Researcher: The target is the lactose/cellobiose-specific IIB component of a bacterial phosphotransferase system.

Target sequence: MAKTTIMLACAAGMSTSLLVTKMQAAADEKGLDTEIFAVPAPEVDDILSEKKVDVLLLGPQVRYLLDQFTEKLAQKNIPVGVIPMVDYGMMNGSKVLALAEELIGG

Starting 91-residue minibinder: QPLSPPEKLFLKALNLLDEFHEKYGSKNIEAKKSVHEKVLVALGKNLDKLGKPSDVIKIIEGVLKEEKDEEEKKILKKLIKYFKKELGVNN

Backbone model:
């Protein structure tokens, strides 16, 4: 299976770093070849110009950017989703990973 | 989509938790990470029950009550003081 790249756009902080760690653990447990990383929302465009990304997930703190990014990234065929607040809060890496997979497959 | 009152309060708590991590000068990074995760999970588990700022405080106090590690207890006590100040909940 081809390597999958999942980018999160969140505020920088320990909450986001912990979630990425949990998502990577879930991906590893499933045997998925997945790269997962987070950037501050203002850096998204620069990263996309340099790196292949299969899906963008927005943290709940930047959910107001959903329409903007969905329109912009549609030109690149990159789906965009918002991480449910409960899954972000509970550090549910498995559910957030599943959201990313659903968006890619959908 | 407008945020519900519990969701607004949760996001405020999330922001304060991240800010506390940046401001609290503990050399024990692992204890800070452990406290951060425990509090965040407790808040997430009780998201639908957040009605007022004091509910946030009660949840964090519950984490402190069950905590056995002395360094984590110290961090939690400072976190509770920080949250009370920032949310306007009097001691």
């Amino acid at each position: 299976m081809a390597k999958t790249t999942i980018m999160l756009a969140c505020a920088a902080g320990m909450s986001t770093s912990l979630l990425v760690t949990k998502m990577q653990a879930a991906a590893d447990e499933k045997g998925l070849d997945t790269e997962i990383f987070a950037v501050p929302a203002p850096e998204v465009d620069d990263i996309l110009s340099e790196k292949k990304v299969d899906v963008l997930l927005l943290g709940p703190q930047v959910r107001y950017l959903l329409d903007q990014f969905t329109e912009k990234l549609a030109q690149k065929n990159i789906p965009v989703g918002v991480i449910p607040m409960v899954d972000y809060g509970m550090m549910n890496g498995s559910k957030v990973l599943a959201l990313a997979e659903e968006l890619i497959g959908g | 989509q407008p945020l519900s009152p519990p969701e607004k309060l949760f996001l405020k708590a999330l922001n304060l938790l991240d800010e506390f991590h940046e401001k609290y000068g503990s050399k024990n990074i692992e204890a800070k990470k452990s406290v951060h995760e425990k509090v965040l999970v407790a808040l997430g588990k009780n998201l639908d029950k957040l009605g007022k700022p004091s509910d946030v405080i009660k949840i964090i106090e519950g984490v402190l009550k069950e905590e056995k590690d002395e360094e984590e207890k110290k961090i939690l006590k400072k976190l509770i003081k920080y949250f009370k100040k920032e949310l306007g909940v009097n001691n």

Where do they meet?

Modeller: Binder helices 1 and 2 cover a methionine-rich site around target residues 13–22, 60–67 and 85–91. Every structure and binding outcome here is computed, not measured.

Researcher: Call the best design so far the parent, and take residues as the binder's unless marked as the target's. Imagine E7L+K33L, where E7 touches target M85 and K33 target M14. How does affinity compare?

Modeller: It is predicted to be far lower. Both leucines keep those contacts and L33 adds target L18, but L14 loses target Q61. Removing charge may cost more than the added hydrophobic contact repays.

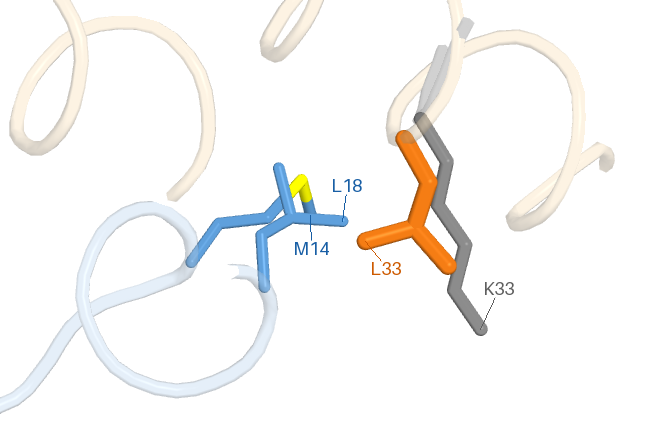
K33L beside target M14 and L18, with the old side chain gray, the new one orange and target residues blue. These views use one predicted model apiece and draw its polar contacts as dashes; only those that persist from model to model count as bonds in the text.

Researcher: Would L14Q+L40V make binding worse or better? L14 meets target Q61 and Y88; L40 meets target S15, G89 and M91.

Modeller: Neither, by prediction, so the parent stays. Q14 hydrogen-bonds to target S15, while V40 retains only target M91. The new bond may offset lost packing.

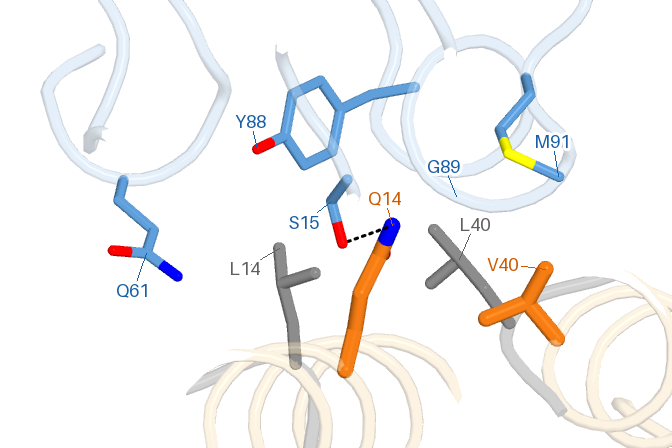
L14Q+L40V among target S15, Q61, Y88, G89 and M91.

Researcher: Classify the effect of A13G+E22P, at helix 1 positions without steady target contact.

Modeller: Predicted binding is about unchanged, and neither is kept. Both remain off the interface, perhaps explaining why helix-weakening residues are tolerated.

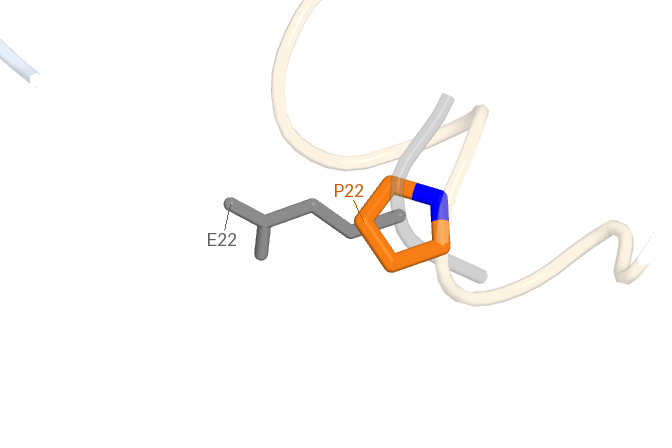
E22P, with no target residue near enough to draw.

Researcher: Picture Q1V+L47F. Q1 grazes target R63, and L47, in helix 2, rests against target M85. What happens to affinity?

Modeller: It is expected to fall. V1 still grazes target R63, while F47 trades target M85 for V86. The ring may fit poorly, though its effect isn't isolated.

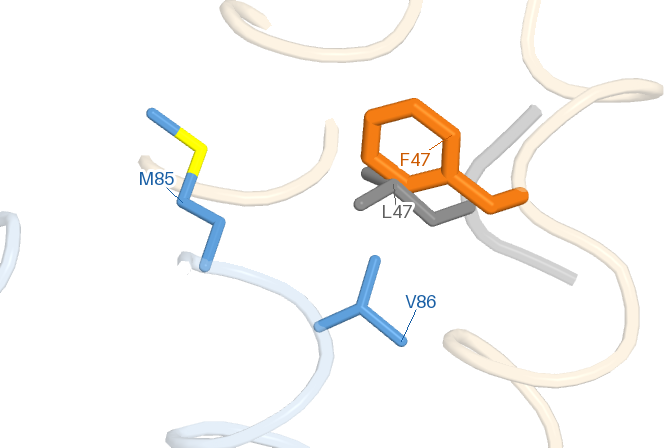
L47F beside target M85 and V86.

Researcher: Would K33E+D48E hurt or help? In helix 2, K33 touches target M14, while D48 has no steady partner.

Modeller: It helps predicted binding, and this becomes the parent. E33 still touches target M14 and E48 stays free, so the contacts don't explain the gain.

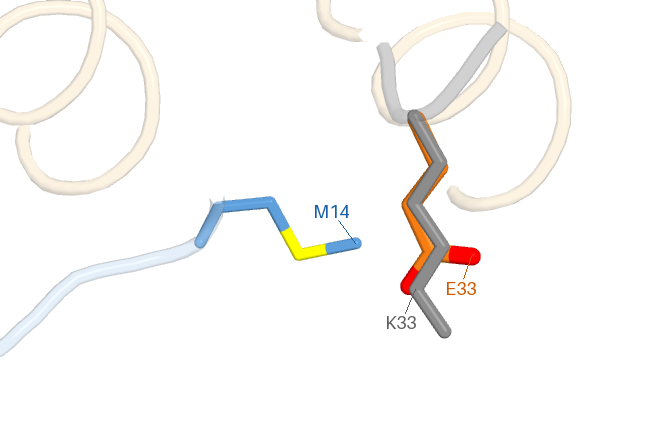
K33E beside target M14.

Researcher: H21, in helix 1, also leans on target M14. Does H21F increase binding, decrease it or leave it unchanged?

Modeller: Modelled binding decreases. F21 keeps that contact, so the cause is unclear; a larger, nonpolar ring may suit this spot poorly.

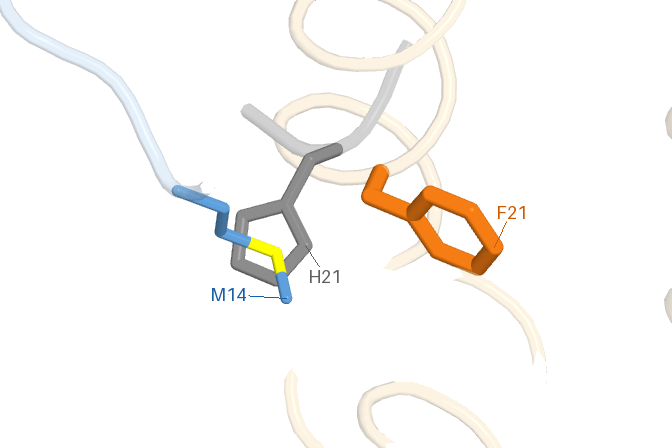
H21F beside target M14.

Researcher: Consider L3A+E37K. L3 touches target R63, and E37 forms a salt bridge with target K22. How does affinity compare?

Modeller: It is computed to be lower. A3 loses its contact, and K37 puts a positive charge near target K22. Those changes probably outweigh a new bridge from E7 to target R63.

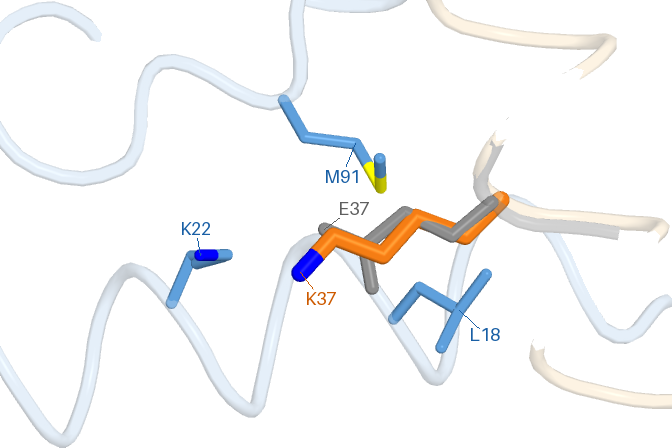
E37K among target L18, K22 and M91.

Researcher: G44, in helix 2, only brushes target G89 and M90. Would G44A be worse or better?

Modeller: Better in the prediction, so it joins the parent. A44 sits against both residues. Its methyl group probably fills a small gap, and alanine also favors a helix more than glycine does.

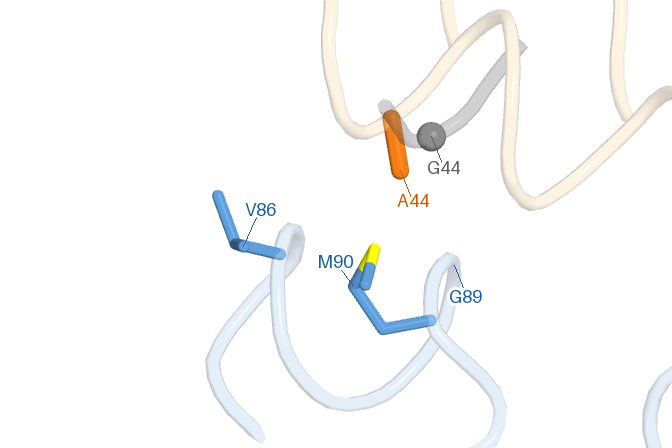
G44A beside target V86, G89 and M90.

Researcher: Classify E33I+H36Y+K45M. E33 touches target M14 and L18, H36 hydrogen-bonds to target S15's backbone and side chain, and K45 meets target M90.

Modeller: Predicted binding decreases sharply. Y36 keeps only the backbone bond, I33 loses target L18, and M45 retains its contact. D18 also loses its bonds to the backbone of target M14 and S15, suggesting that bulky tyrosine disturbs this polar network.

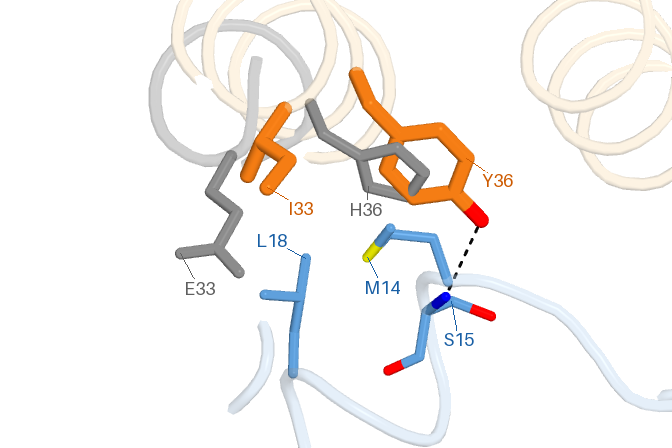
H36Y+E33I beside target M14, S15 and L18.

Researcher: Imagine Q1M+K32R+L40Y. Q1 skims target R63, K32 touches target M14, and L40 covers target G89 and M91. Where does affinity go?

Modeller: Far lower, by prediction. The binder has no reliable placement, so new contacts can't be read. Tyrosine may be too large to lie against target G89.

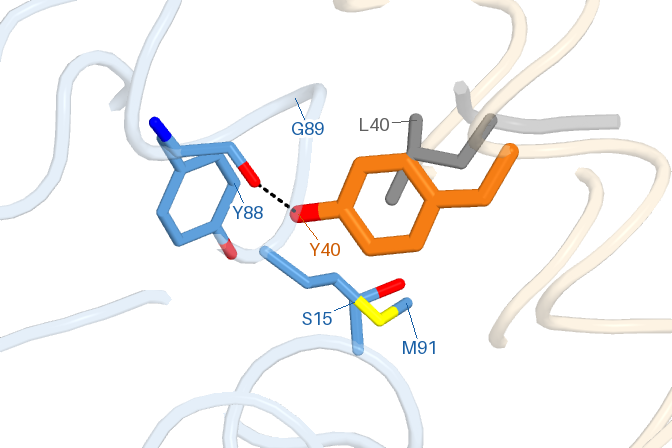
L40Y with target S15, Y88, G89 and M91.

Researcher: Would E19A+G25P+L47I worsen or improve binding? Only L47 has a steady partner, target M85.

Modeller: Neither is predicted, and the parent stands. I47 preserves that contact, plausibly because it resembles leucine, while A19 and P25 stay uninvolved. E7's bridge to target R63 disappears without evident cost.

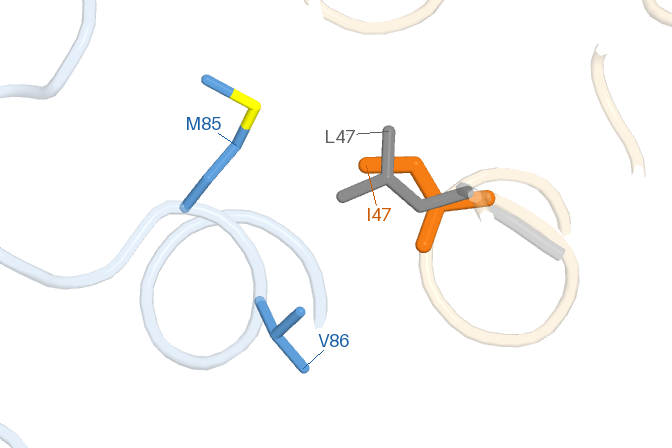
L47I beside target M85 and V86.

Researcher: How would you classify E37D+L40Y? E37 pairs with target K22, and L40 lies against target G89 and M91.

Modeller: As a large computed decrease, again without a dependable pose. Both trials containing L40Y end this way, which points to crowding, although shortening E37 could contribute.

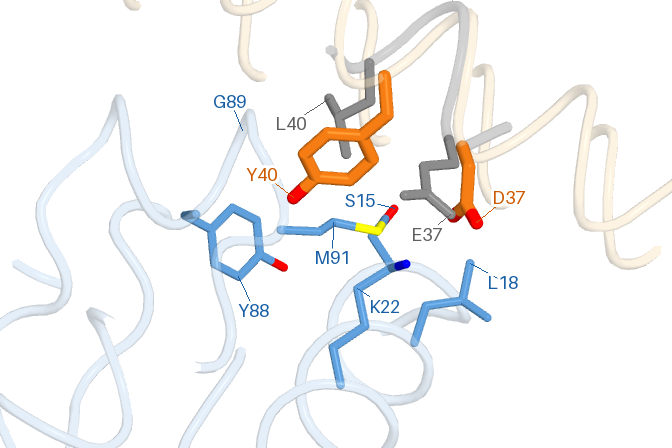
L40Y+E37D with target S15, L18, K22, Y88, G89 and M91.

Researcher: Suppose the parent carries E7F+L11I+H36T. E7 contacts target R63 and M85, L11 target P60, Q61 and M85, and H36 bonds to target S15. How does affinity compare?

Modeller: It is predicted to be much lower. I11 keeps its partners, but F7 loses the salt bridge and T36 the hydrogen bonds. Since losing that bridge is tolerated elsewhere, threonine's short reach seems the likelier cause.

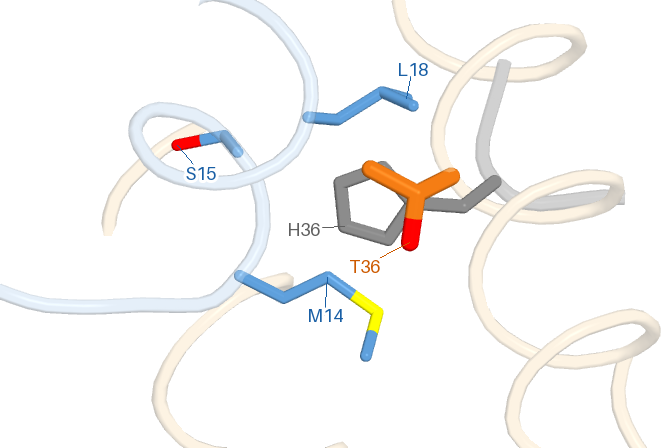
H36T beside target M14, S15 and L18.

Researcher: Would D18E+A44G+L47I be worse or better? D18 hydrogen-bonds to target M14 and S15, A44 meets target G89 and M90, and L47 target M85.

Modeller: Worse, as modelled. E18 keeps its bonds and I47 adds target V86, but G44 makes only glancing contact, and H36 loses its bond to target S15's backbone. Removing alanine's methyl probably contributes.

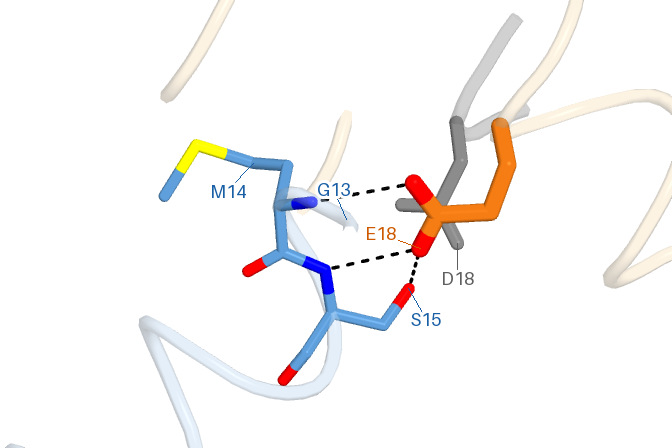
D18E beside target G13, M14 and S15.

Researcher: Classify H21A+V41A+L47I. The old residues touch target M14, M90 and M85, respectively.

Modeller: Predicted binding increases, and all three enter the parent. The alanines keep their partners, while I47 only skims target M85 and V86. Smaller side chains may let the helices settle better, but no single mutation can take the credit.

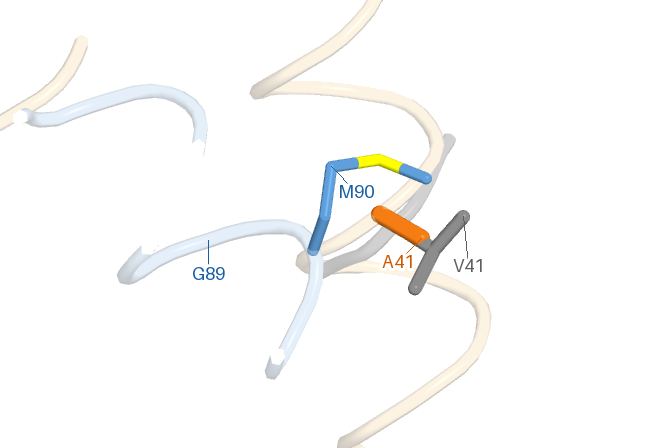
V41A beside target G89 and M90.

Researcher: Imagine D18E+E37D, with D18 bonded to target M14 and S15, and E37 to target K22. What becomes of affinity?

Modeller: It is expected to drop steeply. E18 loses the bond to target S15's backbone, and D37 loses the salt bridge. Both charges are conserved, so side-chain length appears to matter.

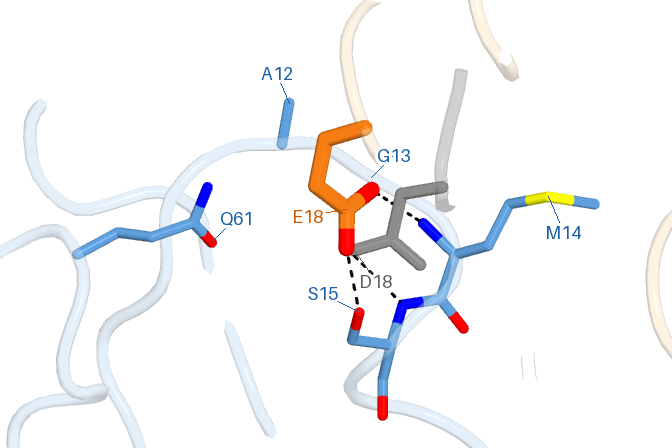
D18E among target A12, G13, M14, S15 and Q61.

Researcher: Would F10H+E37W hurt or help? F10 rests on target M85, and E37 bridges to target K22.

Modeller: It hurts predicted binding greatly. H10 keeps its contact, while W37 meets target M91 instead. The missing bridge is a likely cause, perhaps alongside a more polar ring against methionine.

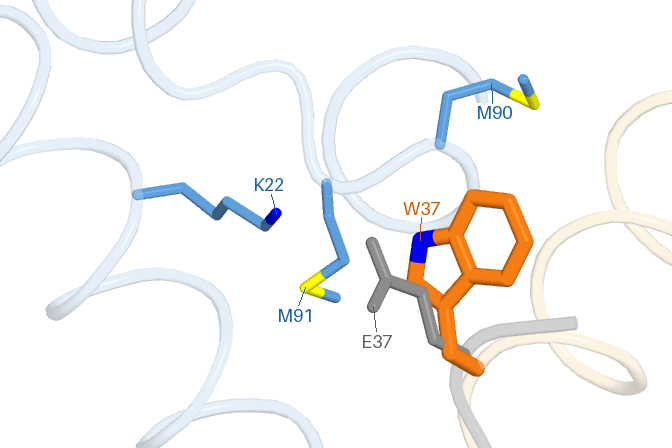
E37W beside target K22, M90 and M91.

Researcher: Classify Q1P+P2S+A21F. Q1 makes a backbone hydrogen bond to target R63, P2 grazes that arginine, and A21 touches target M14.

Modeller: Computed binding decreases greatly. P1 loses the bond and S2 has no steady contact. F21 still touches target M14, but D18 loses its bond to that residue's backbone. As with H21F, the ring may be too bulky.

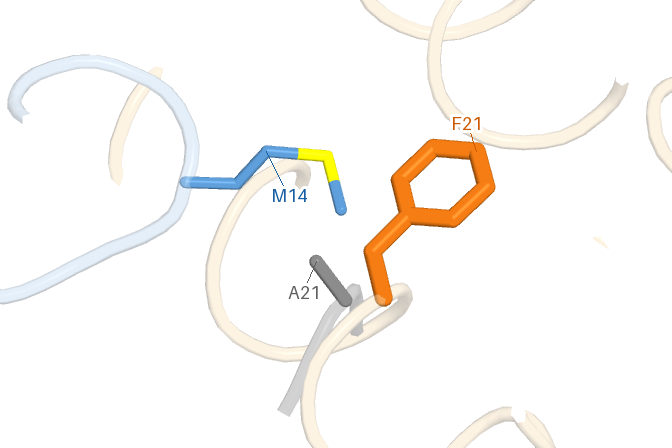
A21F beside target M14.

Researcher: Which design comes out best?

Modeller: The one carrying H21A+K33E+V41A+G44A+L47I+D48E, predicted to bind far better than the start, with a confidently modelled interface.

Its sequence: QPLSPPEKLFLKALNLLDEFAEKYGSKNIEAKESVHEKVLAALAKNIEKLGKPSDVIKIIEGVLKEEKDEEEKKILKKLIKYFKKELGVNN

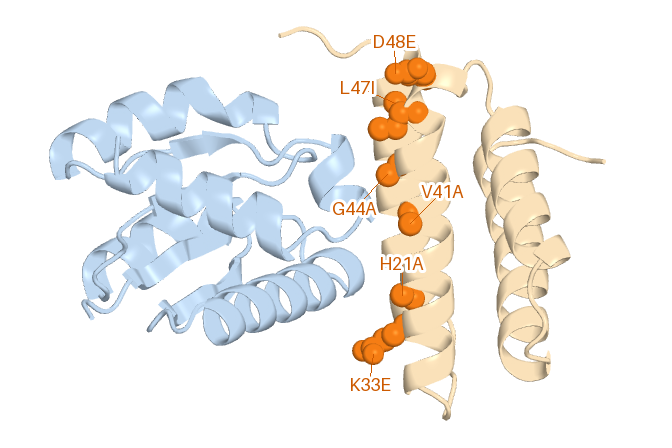
The final complex, with the target pale blue, the binder pale orange and side chains that differ from the start as orange spheres.

Researcher: What does this target want from a binder?

Modeller: The predictions favor polar groups with the proper reach: D18 and H36 hydrogen-bonding around target S15, and E37 pairing with target K22. Hydrophobic F10, L11 and L14 cover the patch formed by target P60, Q61, M85 and Y88, while a medium-sized aliphatic residue at 40 lies near target G89.

They also favor alanine at 44, the only gain isolated to one mutation. Alanines at 21 and 41 and glutamate at 33 appear helpful, but only combinations support them. The things to avoid are phenylalanine at 21 and, judging from combined mutations, tyrosine at 40, replacing H36, lengthening D18, or giving up glutamate's charge or reach at 37.